# Reshaping a nanobody against a bacterial monooxygenase

The starting design was a nanobody modelled with its CDR1 and CDR3 loops against an antibiotic biosynthesis monooxygenase from Pseudoroseomonas.

Target sequence: MLHVIAEFTARPGQEEALRQALEEVLAPTRAEDGCHEYTLLGDAARPGHLILRETWRDDAALDAHFGQPHMKRLIARFDALLAAPPAIHRLRELG

Starting nanobody: QVQLVESGGGLVQAGGSLRLSCAASGRTLITAVMAWFRQAPGKEREFVAAVFRDGDTDYADSVKGRFTISRDNAKNTVFLQMNSLKPEDTAVYYCAASVLPDFYRKSDFIQYWGQGTQVTVSS

Computed backbone of the complex, before any changes:
Amino acid sequence: MLHVIAEFTARPGQEEALRQALEEVLAPTRAEDGCHEYTLLGDAARPGHLILRETWRDDAALDAHFGQPHMKRLIARFDALLAAPPAIHRLRELG
Amino acid sequence: QVQLVESGGGLVQAGGSLRLSCAASGRTLITAVMAWFRQAPGKEREFVAAVFRDGDTDYADSVKGRFTISRDNAKNTVFLQMNSLKPEDTAVYYCAASVLPDFYRKSDFIQYWGQGTQVTVSS
Repeated sequence: MLHVIAEFTARPGQEEALRQALEEVLAPTRAEDGCHEYTLLGDAARPGHLILRETWRDDAALDAHFGQPHMKRLIARFDALLAAPPAIHRLRELG
Repeated sequence: QVQLVESGGGLVQAGGSLRLSCAASGRTLITAVMAWFRQAPGKEREFVAAVFRDGDTDYADSVKGRFTISRDNAKNTVFLQMNSLKPEDTAVYYCAASVLPDFYRKSDFIQYWGQGTQVTVSS
């Protein structure tokens, strides 16, 4: 099992647009082969800092995910929505 | 948008050196990784080298020890110093910029490309 934390920081004024863009990929991503969890979280201390908590079967499933049409469309919007590149952490469970 | 313009390609004898430059302009703050790819005739575009915003680097095995990627953040310019060139290094070299911090080795995940510069290494 591959665990992922992805962090997104919205440009000022794009917080709701970023949330909506990330929400749009939840259902199609959850339907992908090898997706076990895909959950959008808001940082209570920092509006516009959004987090995806994810679980994938393996690296190959995650690689296939980034190639999906819904993900390519999302990534194409990052220039307009994000203040900085997303931070993506690949993690293993310790407890 | 991000625009990328390469320069520095040319013809060189085997064993020689070339230095490629890539000038970046536009919304460069959104790019996580700057990279070089190359495409030889009849082959797919392949990863060569990458440099991250924090200065970390990554290299394809075929170029380790011979090529060095670096960046000048003040000028938004990325360089590829290519030493000990071989005929097998002959290709069109492309500057690339990735929004994603991962997957930069795969051309399908690159959002911004330069037009390419030809490097020809004669035997």

Numbering runs sequentially along each chain, without an antibody scheme. CDR3 lay across the target's helical residues Phe66, Ile75 and Phe78 and reached the strand residues Ile88 and Arg90. CDR1 sat against the target's Arg11, Asp79 and the loop from Leu82 to Pro85. Every structure and outcome here was computed, and none was confirmed by experiment. Each trial was made on the best design so far, called the baseline.

## CDR3 at the helix and strand

The first trial introduced D102E and F103L, and the target was predicted to be held far more tightly. Glu102 kept the aspartate's salt bridge to the target's Arg90 and, being a methylene longer, also packed on Ile88. Leu103 stayed on the target's Phe66, whereas the phenylalanine had also touched Asp63. The extra reach may have helped, but the edits were not tested separately. Both were carried forward.

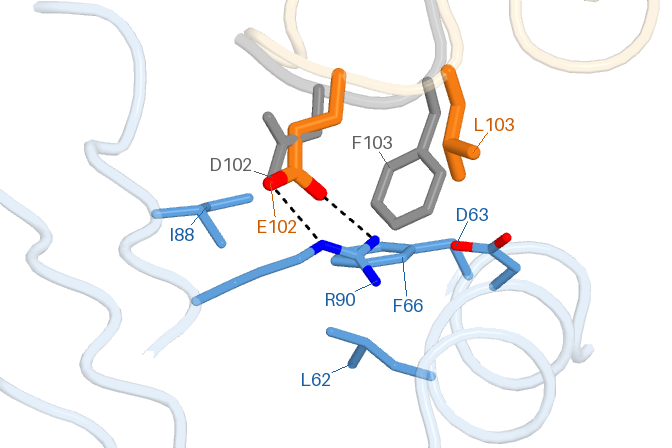
D102E and F103L near the target's Phe66, Ile88 and Arg90, with old side chains gray, new ones orange and target residues blue. Throughout, dashed lines are the polar contacts of just the one model drawn; a bond that most other predictions lack is treated as absent in the text.

## Around Phe78, Asp79 and the adjoining loop

Versus the baseline, the I30K and V99T variant was predicted to be a much weaker binder. Ile30 had rested on the target's Phe78, Leu82 and Ala84, and Val99 on Phe78. No reliable pose emerged, plausibly because a charge and a hydroxyl suited this greasy patch poorly.

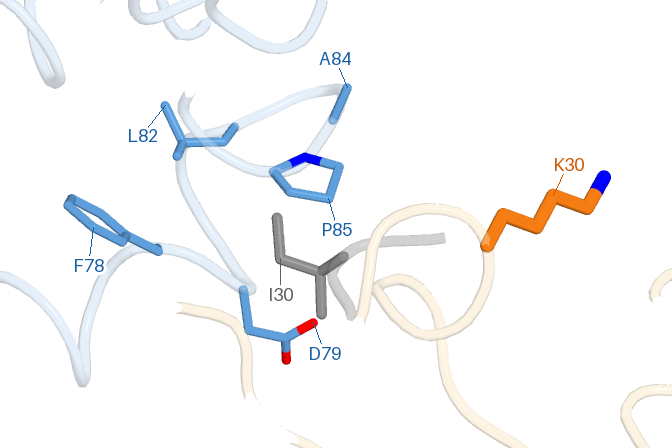
I30K, laid onto the earlier pose, beside the target's Phe78, Leu82 and Ala84.

Given R53L and Y112A, the binder was expected to bind far worse, and it could not be placed with confidence. Its Arg53, in CDR2, had only grazed the target's Pro85, and its Tyr112, in CDR3, only grazed Asp79. Such faint contacts did not explain so large a loss.

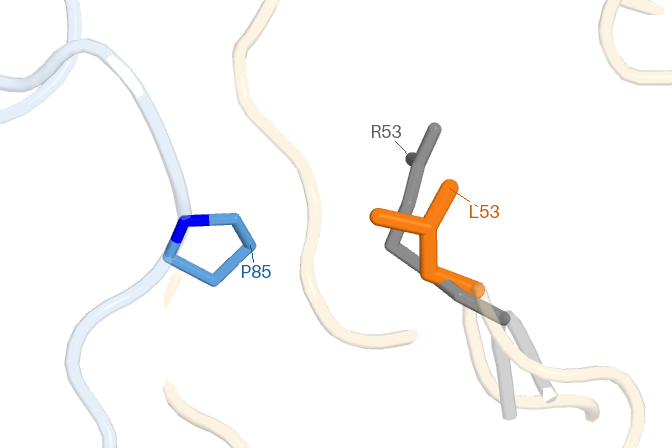
R53L beside the target's Pro85.

With R27Y and L29S adopted, the modelled hold on the target tightened. The binder's Arg27 had formed a salt bridge with Asp79 but sat close to the target's like-charged Arg11. Tyr27 gave up the bridge and a hydrogen bond to the Asp79 backbone, while still packing on both residues and bonding to the Leu82 backbone. Ser29, like the leucine, merely brushed the target loop. Elsewhere the binder's Ile30 gained packing on Asp79 and Tyr112 a hydrogen bond to it, while Val99 eased off Phe78. Any of these shifts could have contributed, and the pair joined the baseline.

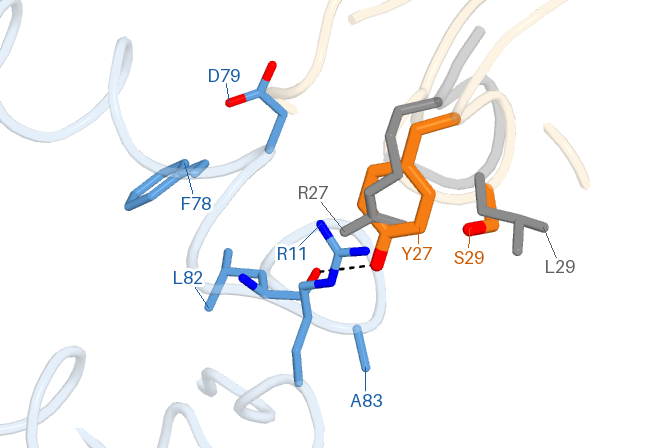
R27Y and L29S near the target's Arg11, Asp79 and Leu82.

## The hydrophobic contacts of both loops

Against that baseline, the I30F and F109V variant was computed to be much the weaker binder, with no dependable pose. Ile30 had fitted against the target's Phe78, Asp79 and Leu82, and Phe109 had covered Phe66 and Gly67. A ring may have crowded the first site, or valine fallen short of the second.

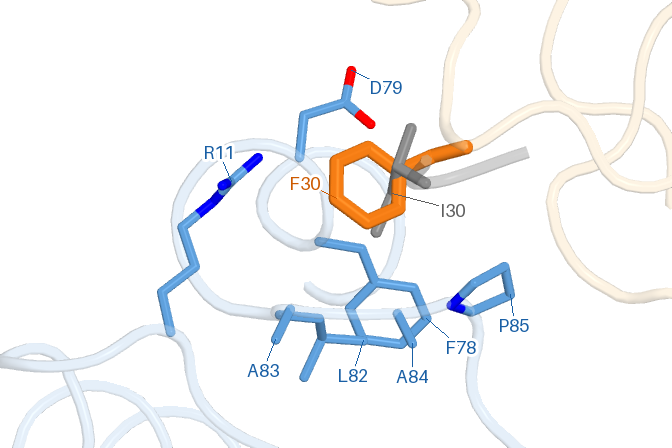
I30F among the target's Phe78, Asp79 and Leu82.

A binder carrying L100W and Y112R was likewise expected to bind far worse. Leu100 had packed on the target's Phe66 and Ile75, and Tyr112 had hydrogen-bonded to Asp79. Tryptophan may have been too bulky, and although arginine can pair with aspartate, there was no trustworthy pose to show it doing so.

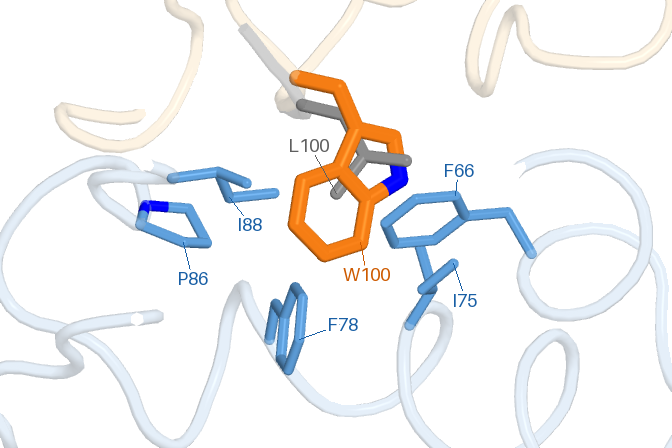
L100W near the target's Phe66, Ile75 and Phe78.

With I30A and V99F in place, the target was predicted to be held far more weakly. Ala30 still touched the target's Phe78 but no longer reached Asp79 or Leu82. Phe99 packed on Ile75, Phe78 and Asp79, where valine had made only glancing contact, and the binder's Arg53 settled on Pro85. Either the new packing failed to replace the isoleucine's, or the ring was itself a burden.

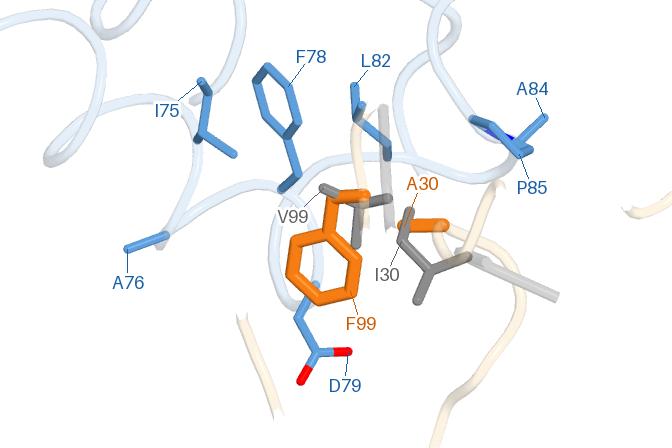
I30A and V99F around the target's Ile75, Phe78, Asp79 and Leu82.

Next to the baseline, the I30T and L103G variant was a far poorer binder by prediction, and its placement was uncertain. Threonine made the side chain facing the target's Phe78 and Leu82 smaller and more polar. Glycine removed the leucine that by then lay on Asp63 and Phe66. Both loops probably lost nonpolar contact at once.

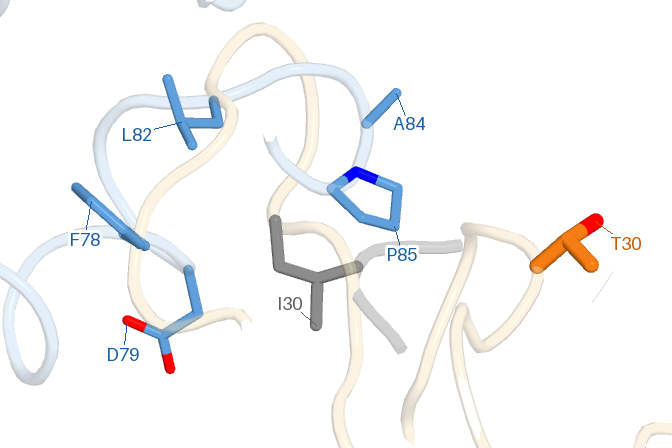
I30T, laid onto the earlier pose, by the target's Phe78, Asp79 and Leu82.

Given L103M and F109M, the binder was expected to bind better. Met103 kept the leucine's contacts with the target's Asp63 and Phe66, while Met109 stayed on Phe66 and let go of Gly67. The binder's Glu102 now also packed on Phe66, and its Asp108 formed a salt bridge with the target's Lys72. Flexible, unbranched methionines may have let CDR3 settle more closely, and both were kept.

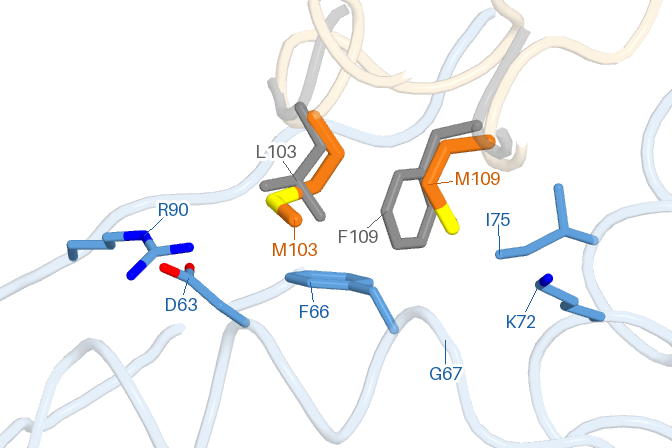
L103M and F109M near the target's Asp63, Phe66, Gly67 and Lys72.

## CDR1 between Arg11 and Asp79

Once S29R and Y112W were introduced, the predicted hold weakened. Where serine had hardly touched, Arg29 packed on the target's Arg11 and Ala83, bonded to the Asp79 and Leu82 backbones and formed a salt bridge with Asp79. It also brought its charge near Arg11 and apparently displaced the binder's Tyr27, which lost Arg11 and Leu82. The binder's Gln1 lost its backbone hydrogen bond to Asp79, and Trp112 had no stable contact to replace the tyrosine's bond there. The new contacts seemed to come at the expense of existing ones.

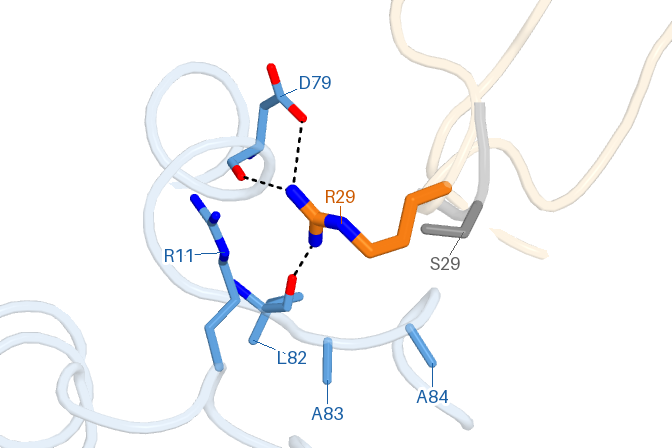
S29R beside the target's Arg11, Asp79, Leu82 and Ala83.

Versus the baseline, the Y27E and I30K variant was modelled as a far weaker binder. Glu27 traded the tyrosine's packing and backbone bond for a salt bridge with the target's Arg11, but lay near the like-charged Asp79. Lys30 left Phe78, Asp79 and Ala84 to lie on Arg11, Leu82 and Ala83, again putting like charges together. With opposite target charges so close, each new charge met a repulsive neighbour, which may have compounded the lost packing.

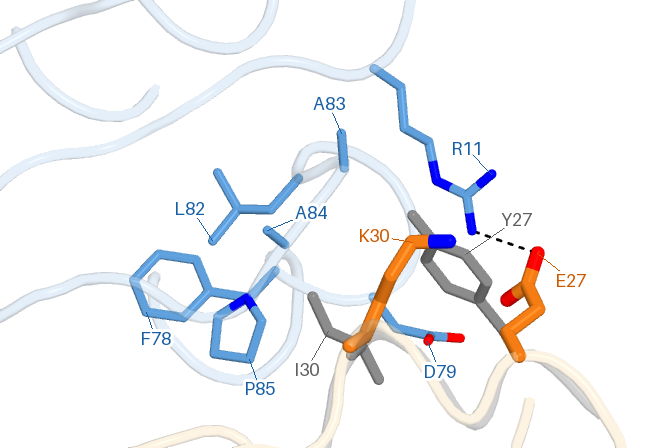
Y27E and I30K near the target's Arg11, Phe78, Asp79 and Leu82.

Given Y27R and T31I, the binder was expected to bind about as well as before, so the baseline stood. Arg27 regained its salt bridge and backbone bond with the target's Asp79, along with its uneasy closeness to Arg11. Ile31, like threonine, only skimmed Pro85. Arginine's gains and costs may have roughly cancelled, which cautions against crediting the earlier improvement to tyrosine alone.

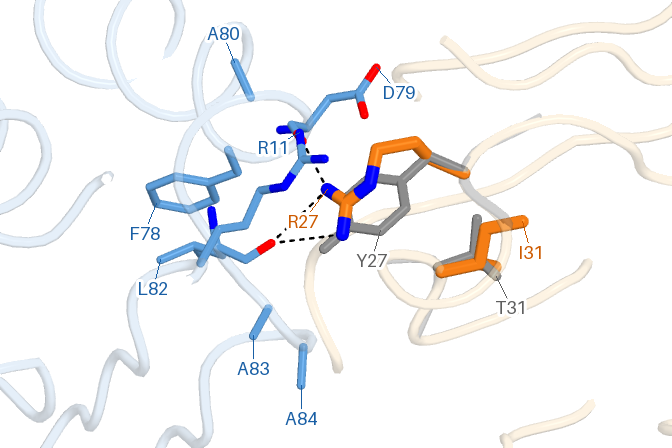
Y27R and T31I near the target's Arg11, Asp79 and Leu82.

## The body and flanks of CDR3

With I30K and M103R adopted, the computed hold was far weaker and no credible pose remained. Ile30 had lain on the target's Phe78 and Leu82, and Met103 on Asp63 and Phe66. Arginine might have paired with Asp63, but charging two hydrophobic contacts probably cost too much.

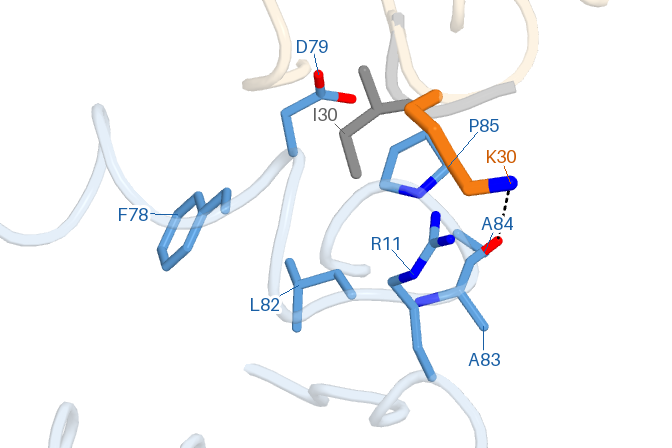
I30K beside the target's Arg11, Phe78 and Leu82.

Compared with the baseline, the P101Y and Y112N variant was predicted to be the weaker binder. Pro101 had packed on the target's Ile88, whereas Tyr101 lay on Pro85, and Asn112 did not maintain the tyrosine's bond to Asp79. The binder's Ile30 also came off Phe78, Leu100 off Ile75 and Glu102 off Phe66. Such scattered losses suggested a shifted loop, perhaps for want of proline's rigidity.

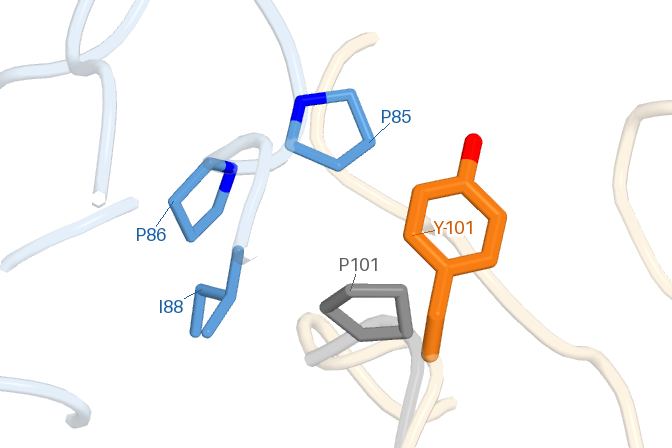
P101Y near the target's Pro85, Pro86 and Ile88.

Carrying S29E and Q111Y, the binder was expected to bind much the same, and neither edit was retained. Glu29 stayed as peripheral to the target loop as serine. Tyr111 kept the glutamine's packing on the target's Ile75, added Ala76 and hydrogen-bonded to the Lys72 backbone. Those additions brought no evident net gain.

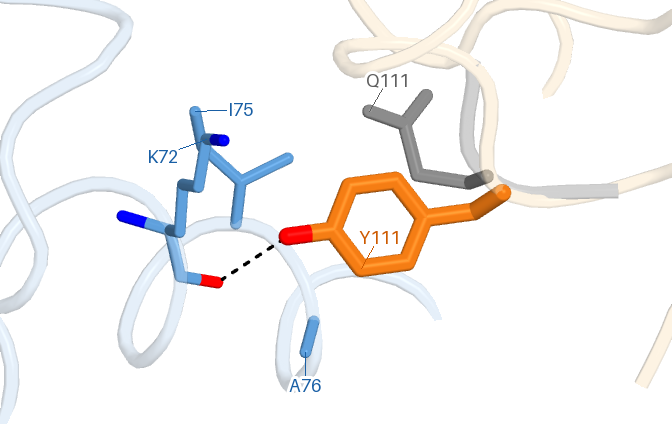
Q111Y against the target's Lys72, Ile75 and Ala76.

With Y27R and M103G, the target was predicted to be held more weakly. Arg27 again bridged to the target's Asp79 near Arg11, while Gly103 offered nothing to Asp63 or Phe66. The binder's Val99 and Leu100 gained contact with Phe78, and Leu100 with Pro86, but Ile30 lost Asp79. Because Y27R had appeared tolerable alongside T31I, the missing methionine was the likelier cause.

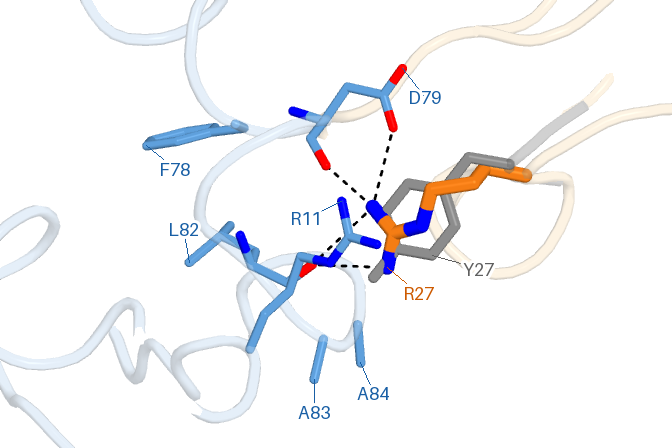
Y27R between the target's Arg11, Asp79 and Leu82.

## Pro85 and the neighbouring strand

Versus the baseline, the S29M and A32L variant was computed to be a much weaker binder and could not be reliably placed. Ser29 had been marginal, but Ala32 had packed directly on the target's Pro85. Position 29 had already accommodated leucine, so crowding by the larger side chain at 32 seemed the more plausible explanation.

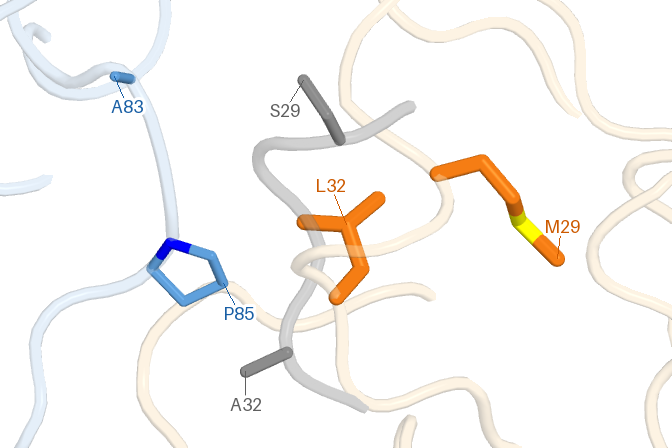
S29M and A32L, laid onto the earlier pose, by the target's Ala83 and Pro85.

Given S29F and E102L, the binder was expected to bind far worse, with no convincing pose. Ser29 had scarcely met the target, whereas Glu102 had packed on Phe66 and Ile88 and paired with Arg90, despite lying near the like-charged Asp63. Leucine could not form that salt bridge, a likely cost, though the ring at 29 may also have interfered.

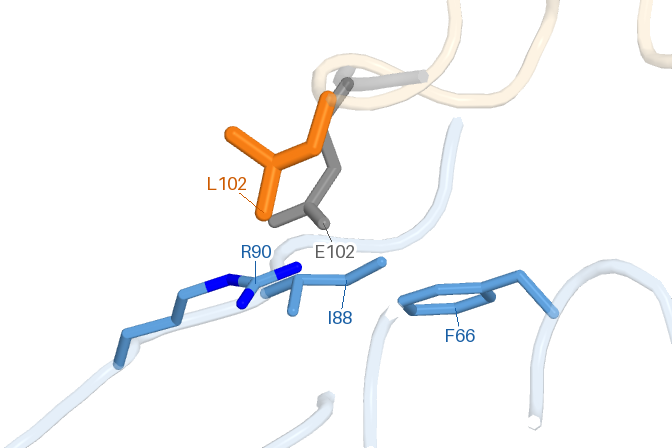
E102L, laid onto the earlier pose, near the target's Phe66, Ile88 and Arg90.

## What the target asks of a binder

The best design overall carried R27Y, L29S, D102E, F103M and F109M. It had a confidently modelled interface and was predicted to bind far better than the start.

Final nanobody: QVQLVESGGGLVQAGGSLRLSCAASGYTSITAVMAWFRQAPGKEREFVAAVFRDGDTDYADSVKGRFTISRDNAKNTVFLQMNSLKPEDTAVYYCAASVLPEMYRKSDMIQYWGQGTQVTVSS

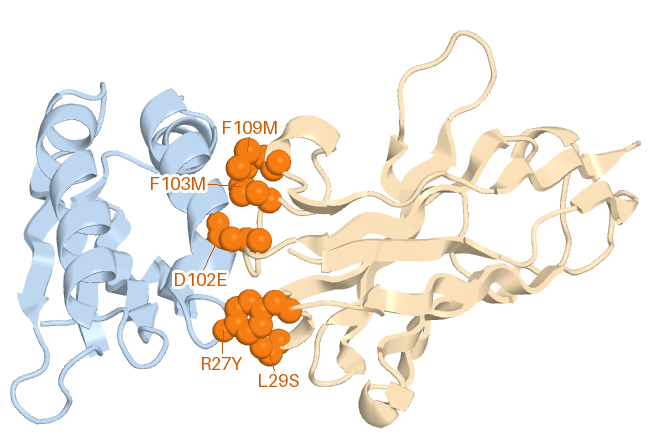
The whole final complex, with the target pale blue, the binder pale orange and side chains that differ from the start as orange spheres.

Because edits came in pairs, preferences at single positions remain inferences. The predictions favor aliphatic side chains around the target's Phe66, supplied by the binder's Leu100, Met103 and Met109, with Pro101 on Ile88. They favor glutamate at 102 to reach the target's Arg90, and Asp108 opposite Lys72. In CDR1 they favor isoleucine at 30 against Phe78 and Leu82, since every variant replacing it fared far worse, and a small residue at 32 against Pro85. Tyrosine or arginine at 27 suited the target's Arg11 and Asp79, and tyrosine at 112 was the preferred partner for Asp79. The binder's positions 31 and 111 looked more forgiving.

The predictions argue against putting charges on the hydrophobic contacts, enlarging snugly packed residues, stripping the side chain from 103 or removing the acid at 102. A new salt bridge near the target's Arg11 and Asp79 was no guarantee of improvement, particularly when existing contacts were lost along the way.